Target, 3-hydroxyacyl-[acyl-carrier-protein] dehydratase FabZ from bacteria: MTGSPKLNFDINGIKECQRNRHPILFLDKVVDVVPKQRATGVKAFSYNEWFFPAHYEDEPTVPGFILVETMVQTFIMTFLTMPEHKGSKTNFLNIGNGSFRRQIVPGDTLVVNAELASLKRGIARGKADAYVGDEFACSADFVVSIRSATDAIFQKMKEKHS

Starting design, an 80-residue minibinder: SKELLSKFFDLHEQVFAKGFDSPSFYAALSASYDLMDAYITIDDEDDDNVDVDDDDIDFSRVTDDQIQSVIDLQLSFLAQ

In silico complex, binder last:
């Protein structure tokens, strides 16, 4: 859709779109959303985060799996902002081409740029790349299913088969 | 074949009922969704539409070997 307005979401808006919650909802806000196309996630990492004392006590860094989760939570905002998919549960099916080039430390803000490459029959494919300032930090490709959409197709096929 | 498809549908439900977060679970799900997509004959309009009609489904589009490959992944997960 050409000319679609860009949307911005605070934490309450994010919670209306996706089902993730504290302590595993990491996003602070999502900006410049064009539903079905792209979204930009923002996460500021404070030393008060629960994982820094454990990873590592003398060298606090954000664990890679937290970075991956932050990227996929941004990615699902590319399609959970569509009215027909808002609030749907998702399954994380695949991650590919993971790249980690910079440690993320307390005081860093991660900016995640997510793009939706395709959405067919409830299967979303795309990518995210993340920056601290101008420095590339990490990226990955994702495949995610929208549970209600894939269940609906499964039931229809099962009915036709029987 | 009709028997193989029946086995696929039954095993898909079993995979969801077991539902462990593991690489084999997601491999079985991904393969199942790819198989179901291969049965769909339309691909030229609203690509995010889940309203698939009976006329859009053609089970002859995939081979028994393709169905068996998915069943093998389903069984691999269920054996864990």
């Amino acid at each position: 859709m050409t000319g679609s307005p860009k949307l911005n979401f605070d934490i309450n808006g994010i919670k209306e779109c996706q089902r993730n919650r504290h302590p595993i909802l990491f996003l602070d806000k999502v900006v410049d959303v064009v539903p079905k196309q792209r979204a930009t996630g923002v996460k500021a990492f404070s030393y008060n985060e629960w994982f820094f004392p454990a990873h590592y006590e003398d060298e606090p860094t954000v664990p890679g799996f937290i970075l991956v989760e932050t990227m996929v939570q941004t990615f699902i905002m590319t399609f959970l902002t569509m009215p027909e998919h808002k609030g749907s549960k998702t399954n994380f099916l695949n991650i590919g081409n993971g790249s980690f080039r910079r440690q993320i430390v307390p005081g860093d803000t991660l900016v995640v740029n997510a793009e939706l490459a395709s959405l067919k029959r409830g299967i979303a494919r795309g990518k995210a790349d993340a920056y601290v300032g101008d420095e590339f930090a990490c990226s990955a490709d994702f495949v995610v299913s929208i549970r209600s959409a894939t269940d609906a197709i499964f039931q229809k096929m099962k009915e036709k088969h029987s | 074949s009709k028997e193989l498809l029946s086995k696929f549908f039954d095993l898909h439900e079993q995979v969801f009922a077991k539902g462990f977060d593991s690489p084999s679970f997601y491999a079985a799900l991904s393969a199942s969704y790819d198989l179901m997509d291969a049965y769909i004959t339309i691909d030229d309009e609203d690509d995010d539409n889940v309203d698939v009609d009976d006329d859009d489904i053609d089970f002859s589009r995939v081979t028994d070997d393709q169905i068996q490959s998915v069943i093998d992944l389903q069984l691999s997960f269920l054996a864990q």

All structures and effects on binding were computational predictions, not measurements.

Trial 1 made H12F and M36L in the starting design, the first parent. In simulations of the complex, the variant bound far less favorably than the parent. In the parent, H12 on helix 1 and M36 on helix 2 both lay against target F154, and M36 also reached target M157. The variant had no reliable pose. A larger ring and a branched side chain may have fitted poorly around F154, but their effects could not be separated.

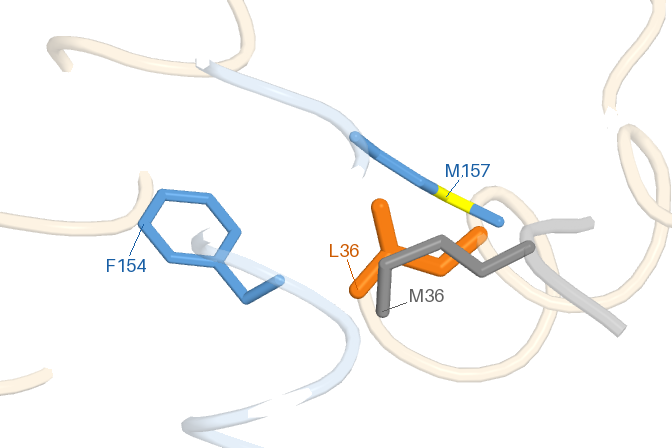
M36L beside target F154 and M157, with the old side chain gray, the new one orange and target residues blue. These views use one predicted model apiece and draw its polar contacts as dashes; a bond that most other predictions lack is treated as absent in the text.

Trial 2, H12V: a worse binder, by prediction. The variant could not be placed on the target with confidence. Valine is shorter than histidine and less suited to a helix, so it probably could not replace the ring's packing against target F154.

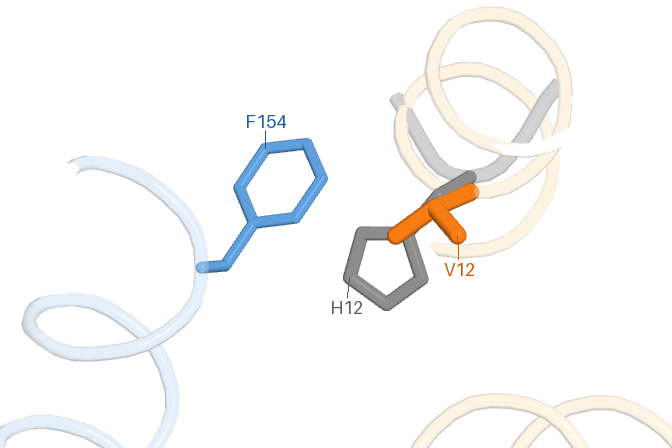
H12V beside target F154.

In trial 3, the complex bearing D37N was predicted to be about as tight as the parent's. Binder D37, on helix 2, had formed a salt bridge with target R121, and the neutral asparagine still rested against that arginine. The charge therefore seemed dispensable. The parent was retained.

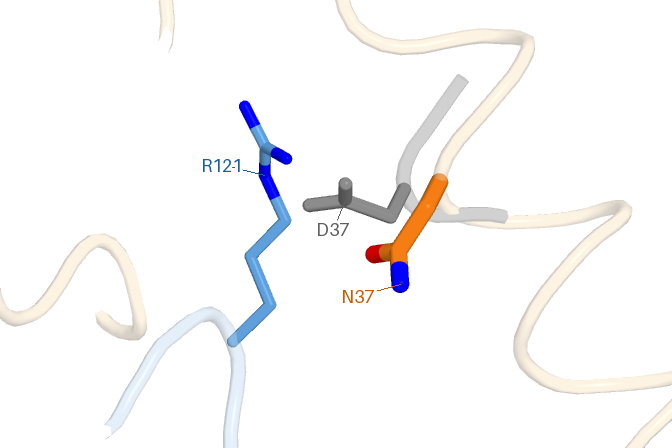
D37N beside target R121.

Trial 4, substitutions F9I and E13D; predicted affinity: about level. On binder helix 1, I9 kept the contacts with target F154, K158 and H161 but lost M157. The shorter D13 still touched F154 and paired with the charge of K158, though it no longer packed against that lysine. Gains elsewhere, including binder V52 against target I153, may have offset the losses. Neither substitution was kept.

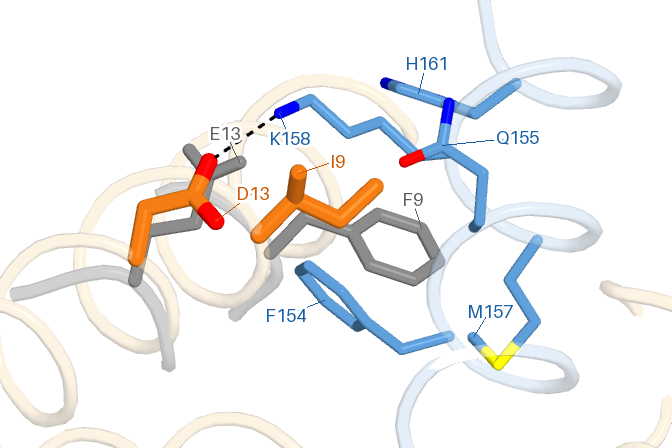
F9I and E13D with target F154, M157, K158 and H161.

Evaluating H12L with Y26N in trial 5 gave a prediction of much poorer binding. Binder H12 had leaned on target F154, while binder Y26, on helix 2, only grazed target F92. No trustworthy pose emerged. The result fitted a preference for histidine at position 12, although asparagine may also have destabilized helix 2.

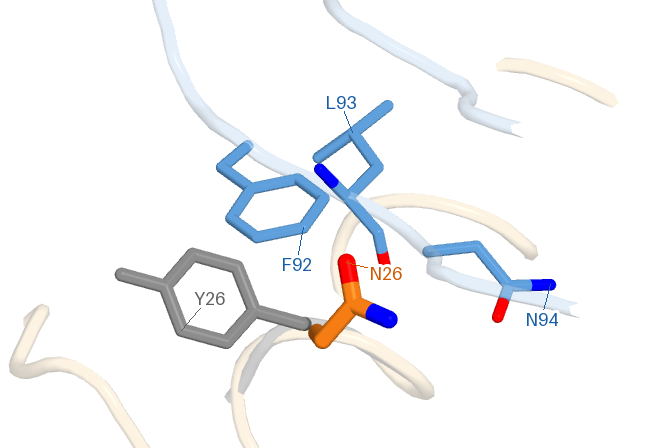
Y26N laid onto the parent's pose, with target F92, L93 and N94.

In the trial 6 simulations, the variant with F16H and V52W bound about as favorably as the parent. Binder F16, on helix 1, had only brushed target N91 and D151, whereas histidine settled against target R147. In the binder's long loop, W52 lay on target I153 and K156, in place of a backbone hydrogen bond to K156. The new packing brought no clear benefit, and the parent stayed.

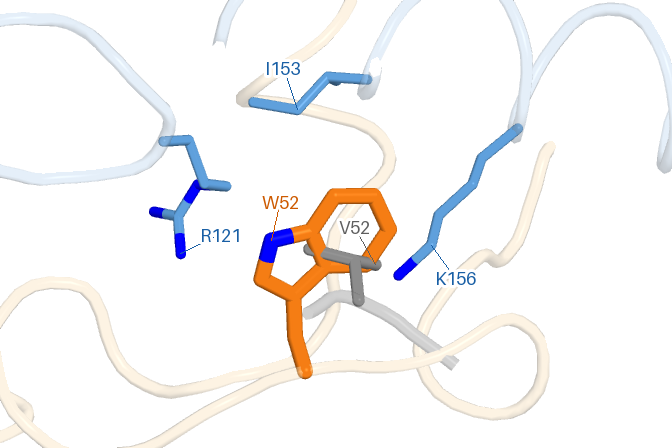
V52W with target R121, I153 and K156, the parent laid onto the new pose.

Trial 7, K2L with I57E: predicted to be a much worse binder. Binder K2, near the start of helix 1, had touched target H161 and made a backbone hydrogen bond to it. Binder I57, in the loop, had nestled among target K156, M157 and K160. The variant's placement was uncertain. Despite the nearby lysines, glutamate may have suited this patch of methionine and lysine carbon atoms poorly, though K2L could have contributed.

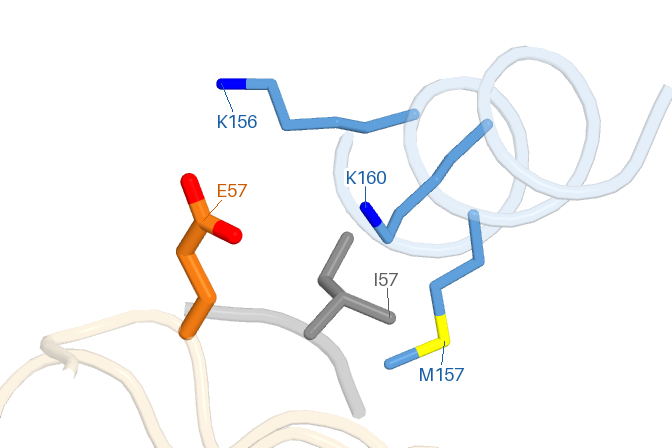
I57E laid onto the parent's pose, with target K156, M157 and K160.

In trial 8, the complex bearing L5F and F59M was expected to be looser than the parent's. Binder L5 on helix 1 and F59 in the loop had both met target H161, with F59 also against target K160. No dependable pose was available to distinguish crowding at position 5 from loss of the ring at 59.

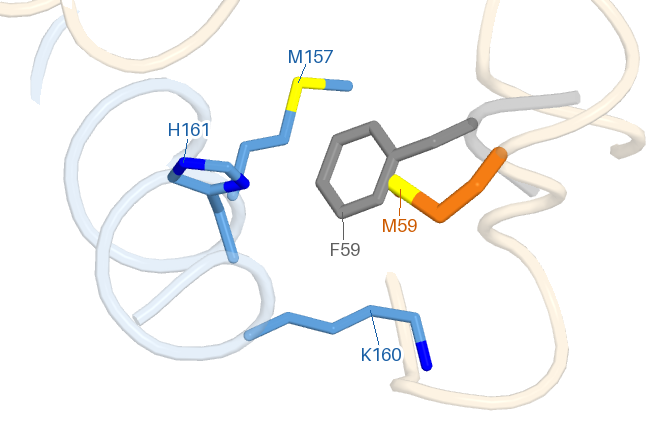
F59M laid onto the parent's pose, with target M157, K160 and H161.

Trial 9, substitutions E13Q and I57Q; predicted affinity: sharply down. The pair removed the charge that binder E13 had offered target K158 and put a polar amide where binder I57 had covered target M157. The binding geometry was unresolved. Together with trial 7, this suggested that position 57 needed a nonpolar side chain, although neither trial isolated it.

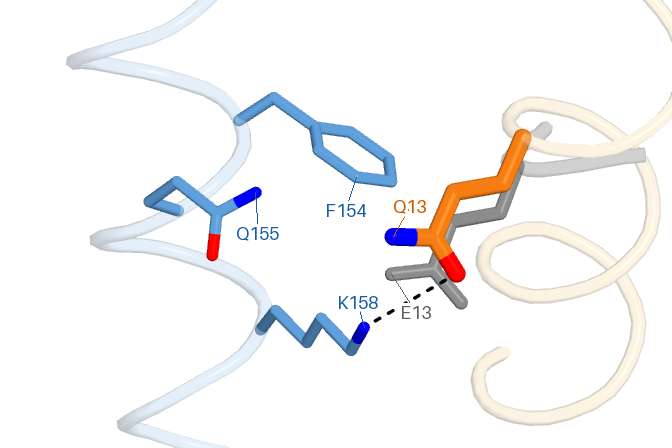
E13Q beside target F154, Q155 and K158.

Modelling K2T with M36E in trial 10 suggested far poorer binding. The variant found no convincing pose. Glutamate would have pressed a charge against target F154 and M157, where binder M36 had supplied hydrophobic packing. That seemed the likelier cost, but shortening binder K2 beside target H161 may have added to it.

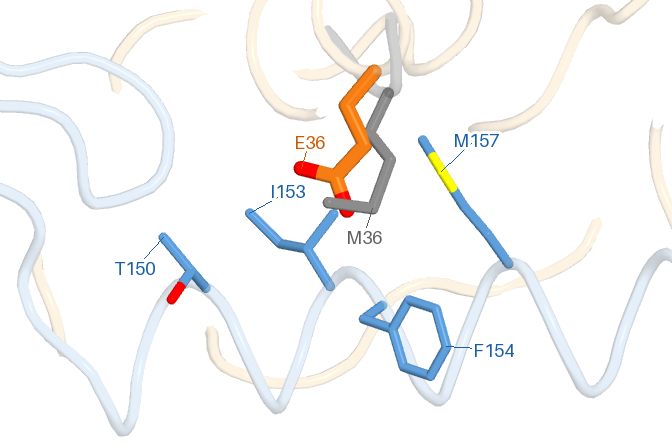
M36E laid onto the parent's pose, with target T150, I153, F154 and M157.

In simulations for trial 11, the D34Y variant bound about as favorably as the parent. Binder D34, on helix 2, had no lasting contact with the target, and tyrosine reached out to hydrogen-bond with target R125. Such a bond may have done little more than replace bonds to water. The substitution was not kept.

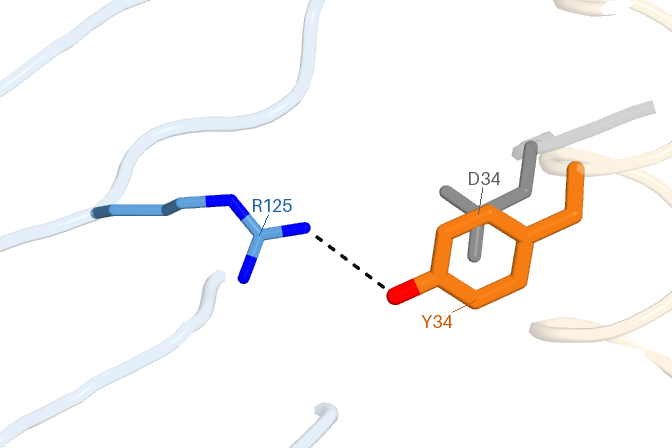
D34Y beside target R125.

Trial 12, F59V: computed to be a worse binder. The parent's phenylalanine had spanned target K160 and H161, and the variant could not be positioned reliably. Since valine is also hydrophobic, the size or flat shape of the ring probably mattered.

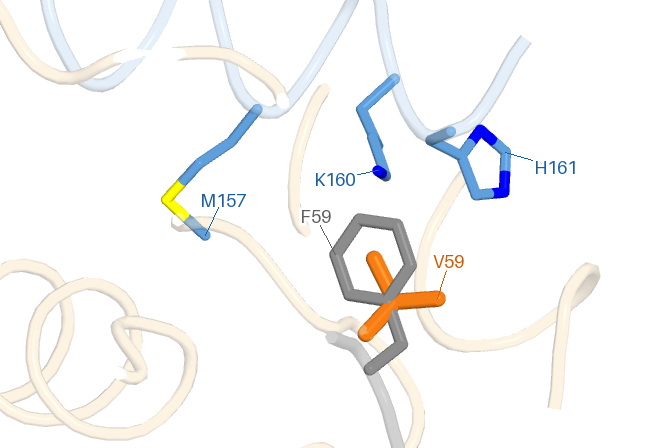
F59V beside target M157, K160 and H161.

In trial 13, the complex bearing M36E and D53N was predicted to be much looser than the parent's. Its pose was uncertain. Binder D53, in the loop, had only skimmed target K156, whereas binder M36 had packed against target F154 and M157. A second large loss with a different partner substitution strengthened the inference that a charge was unwelcome at position 36.

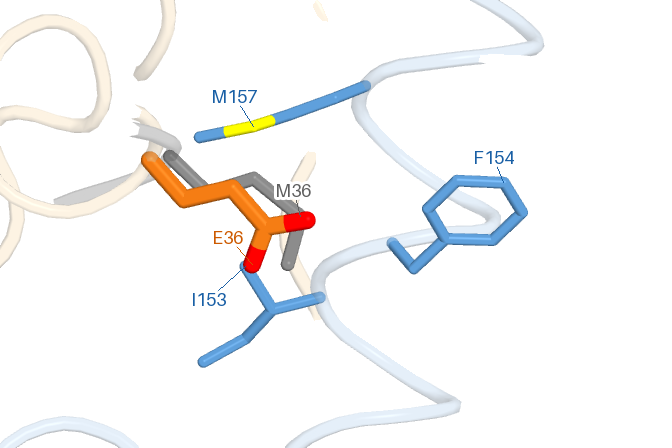
M36E laid onto the parent's pose, with target I153, F154 and M157.

Trial 14, substitutions G19D and V52I; predicted affinity: up. Binder G19, in the loop between helices 1 and 2, had made no stable contact, and aspartate formed a salt bridge with target R147. Binder I52 kept the backbone hydrogen bond to target K156 and added packing against it. Either could have supplied the gain, which came despite a lost salt bridge between binder D43 and target K120. This variant became the parent.

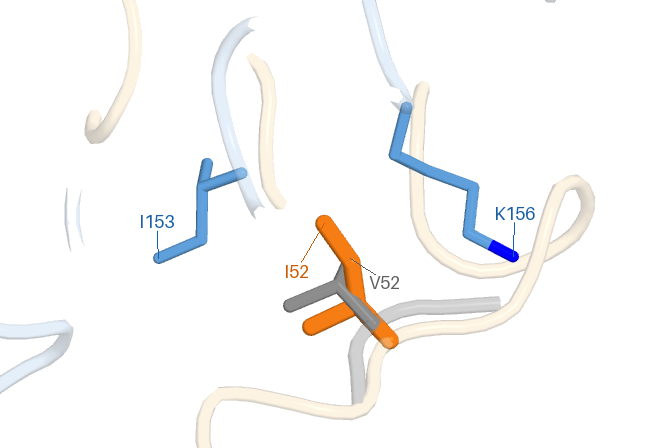
V52I beside target I153 and K156.

Modelling L5I in trial 15 suggested better binding. Isoleucine lay against target H161 just as leucine had, so the local contacts did not explain the result. Farther away, binder F16 met target D151, and binder D19 and F25 engaged target N91 through a hydrogen bond and packing, respectively. The binder may have seated itself a little differently. L5I was carried forward.

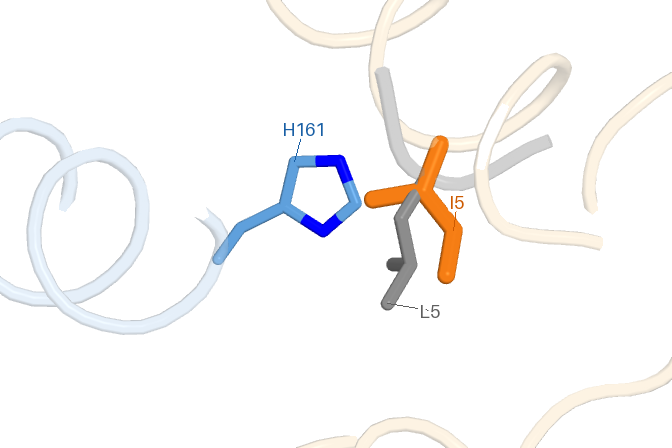
L5I beside target H161.

In the trial 16 simulations, the variant with L29I and F59H bound far less favorably than the parent. Binder L29, on helix 2, had covered target N91 and L93, and in this parent F59 touched target M157, K160 and H161. No credible pose was found. Histidine may have been too polar at 59, or isoleucine the wrong shape at 29.

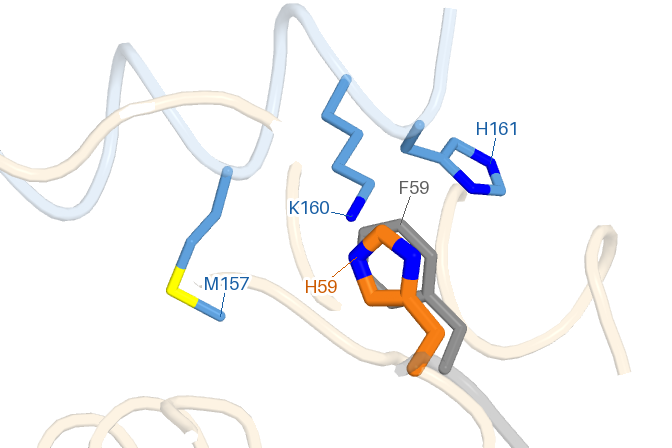
F59H beside target M157, K160 and H161.

Trial 17, Y33Q: a far worse binder, by prediction. Binder Y33, on helix 2, had contacted target L93, I123, S145 and T150, with a hydrogen bond to T150. Glutamine kept only the packing against I123 and T150, and the contacts gained in trial 15 also disappeared. The tyrosine ring appeared to anchor the binder across the target's strands and adjoining helix.

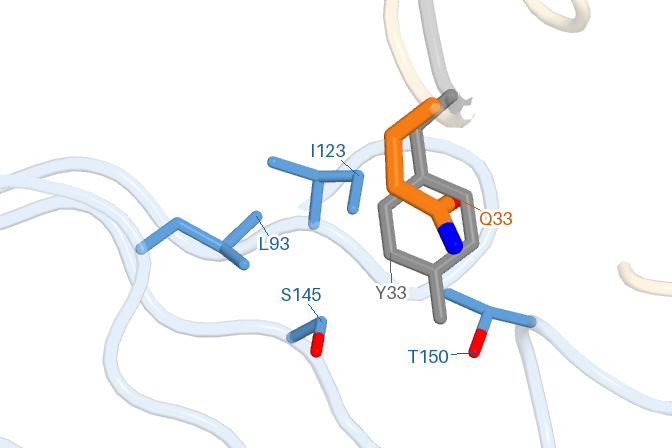
Y33Q among target L93, I123, S145 and T150.

In trial 18, the complex bearing Y39M and D54F was predicted to be tighter than the parent's. Binder M39, on helix 2, preserved the contact with target M157. In the loop, F54 gave up the aspartate's salt bridge with target K156 but spread across target K156, E159 and K160, keeping the backbone hydrogen bond to K160. Binder I52 also reached target I153. Covering the carbon stems of charged residues may have been worth more than the ion pair, though Y39M could share the credit. Both substitutions were kept.

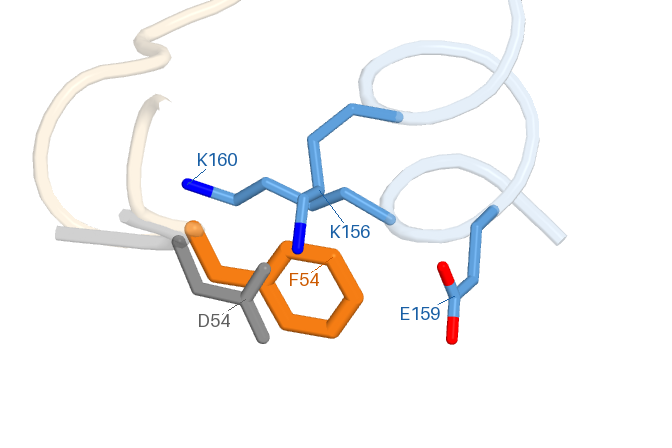
D54F beside target K156, E159 and K160.

The best design of the series carried L5I, G19D, Y39M, V52I and D54F. It had a confidently modelled interface and was predicted to bind far better than the starting design.

Final design: SKELISKFFDLHEQVFAKDFDSPSFYAALSASYDLMDAMITIDDEDDDNVDIDFDDIDFSRVTDDQIQSVIDLQLSFLAQ

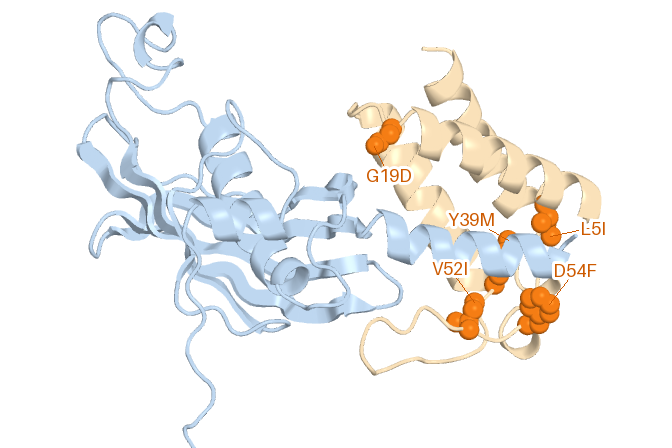
The final complex, with the target pale blue, the binder pale orange and side chains that differ from the start as orange spheres.

Overall, the predictions favored a binder that enclosed the target's C-terminal helix, especially F154, M157 and H161, while also holding the strands around target L93. Single substitutions gave the clearest support for three binder rings: tyrosine at 33, histidine at 12 and phenylalanine at 59. Paired substitutions suggested keeping hydrophobic M36 and I57 as well. The preferred binder also had isoleucine at 5 and, with individual contributions unresolved, an acid at 19 facing target R147, methionine at 39, and nonpolar side chains at 52 and 54 along target K156. Binder positions 9, 13, 16, 34 and 37 each tolerated a change without clear gain. The predictions argued against smaller side chains at binder positions 12, 33 and 59 and, less directly, against a charge at 36 or a polar residue at 57.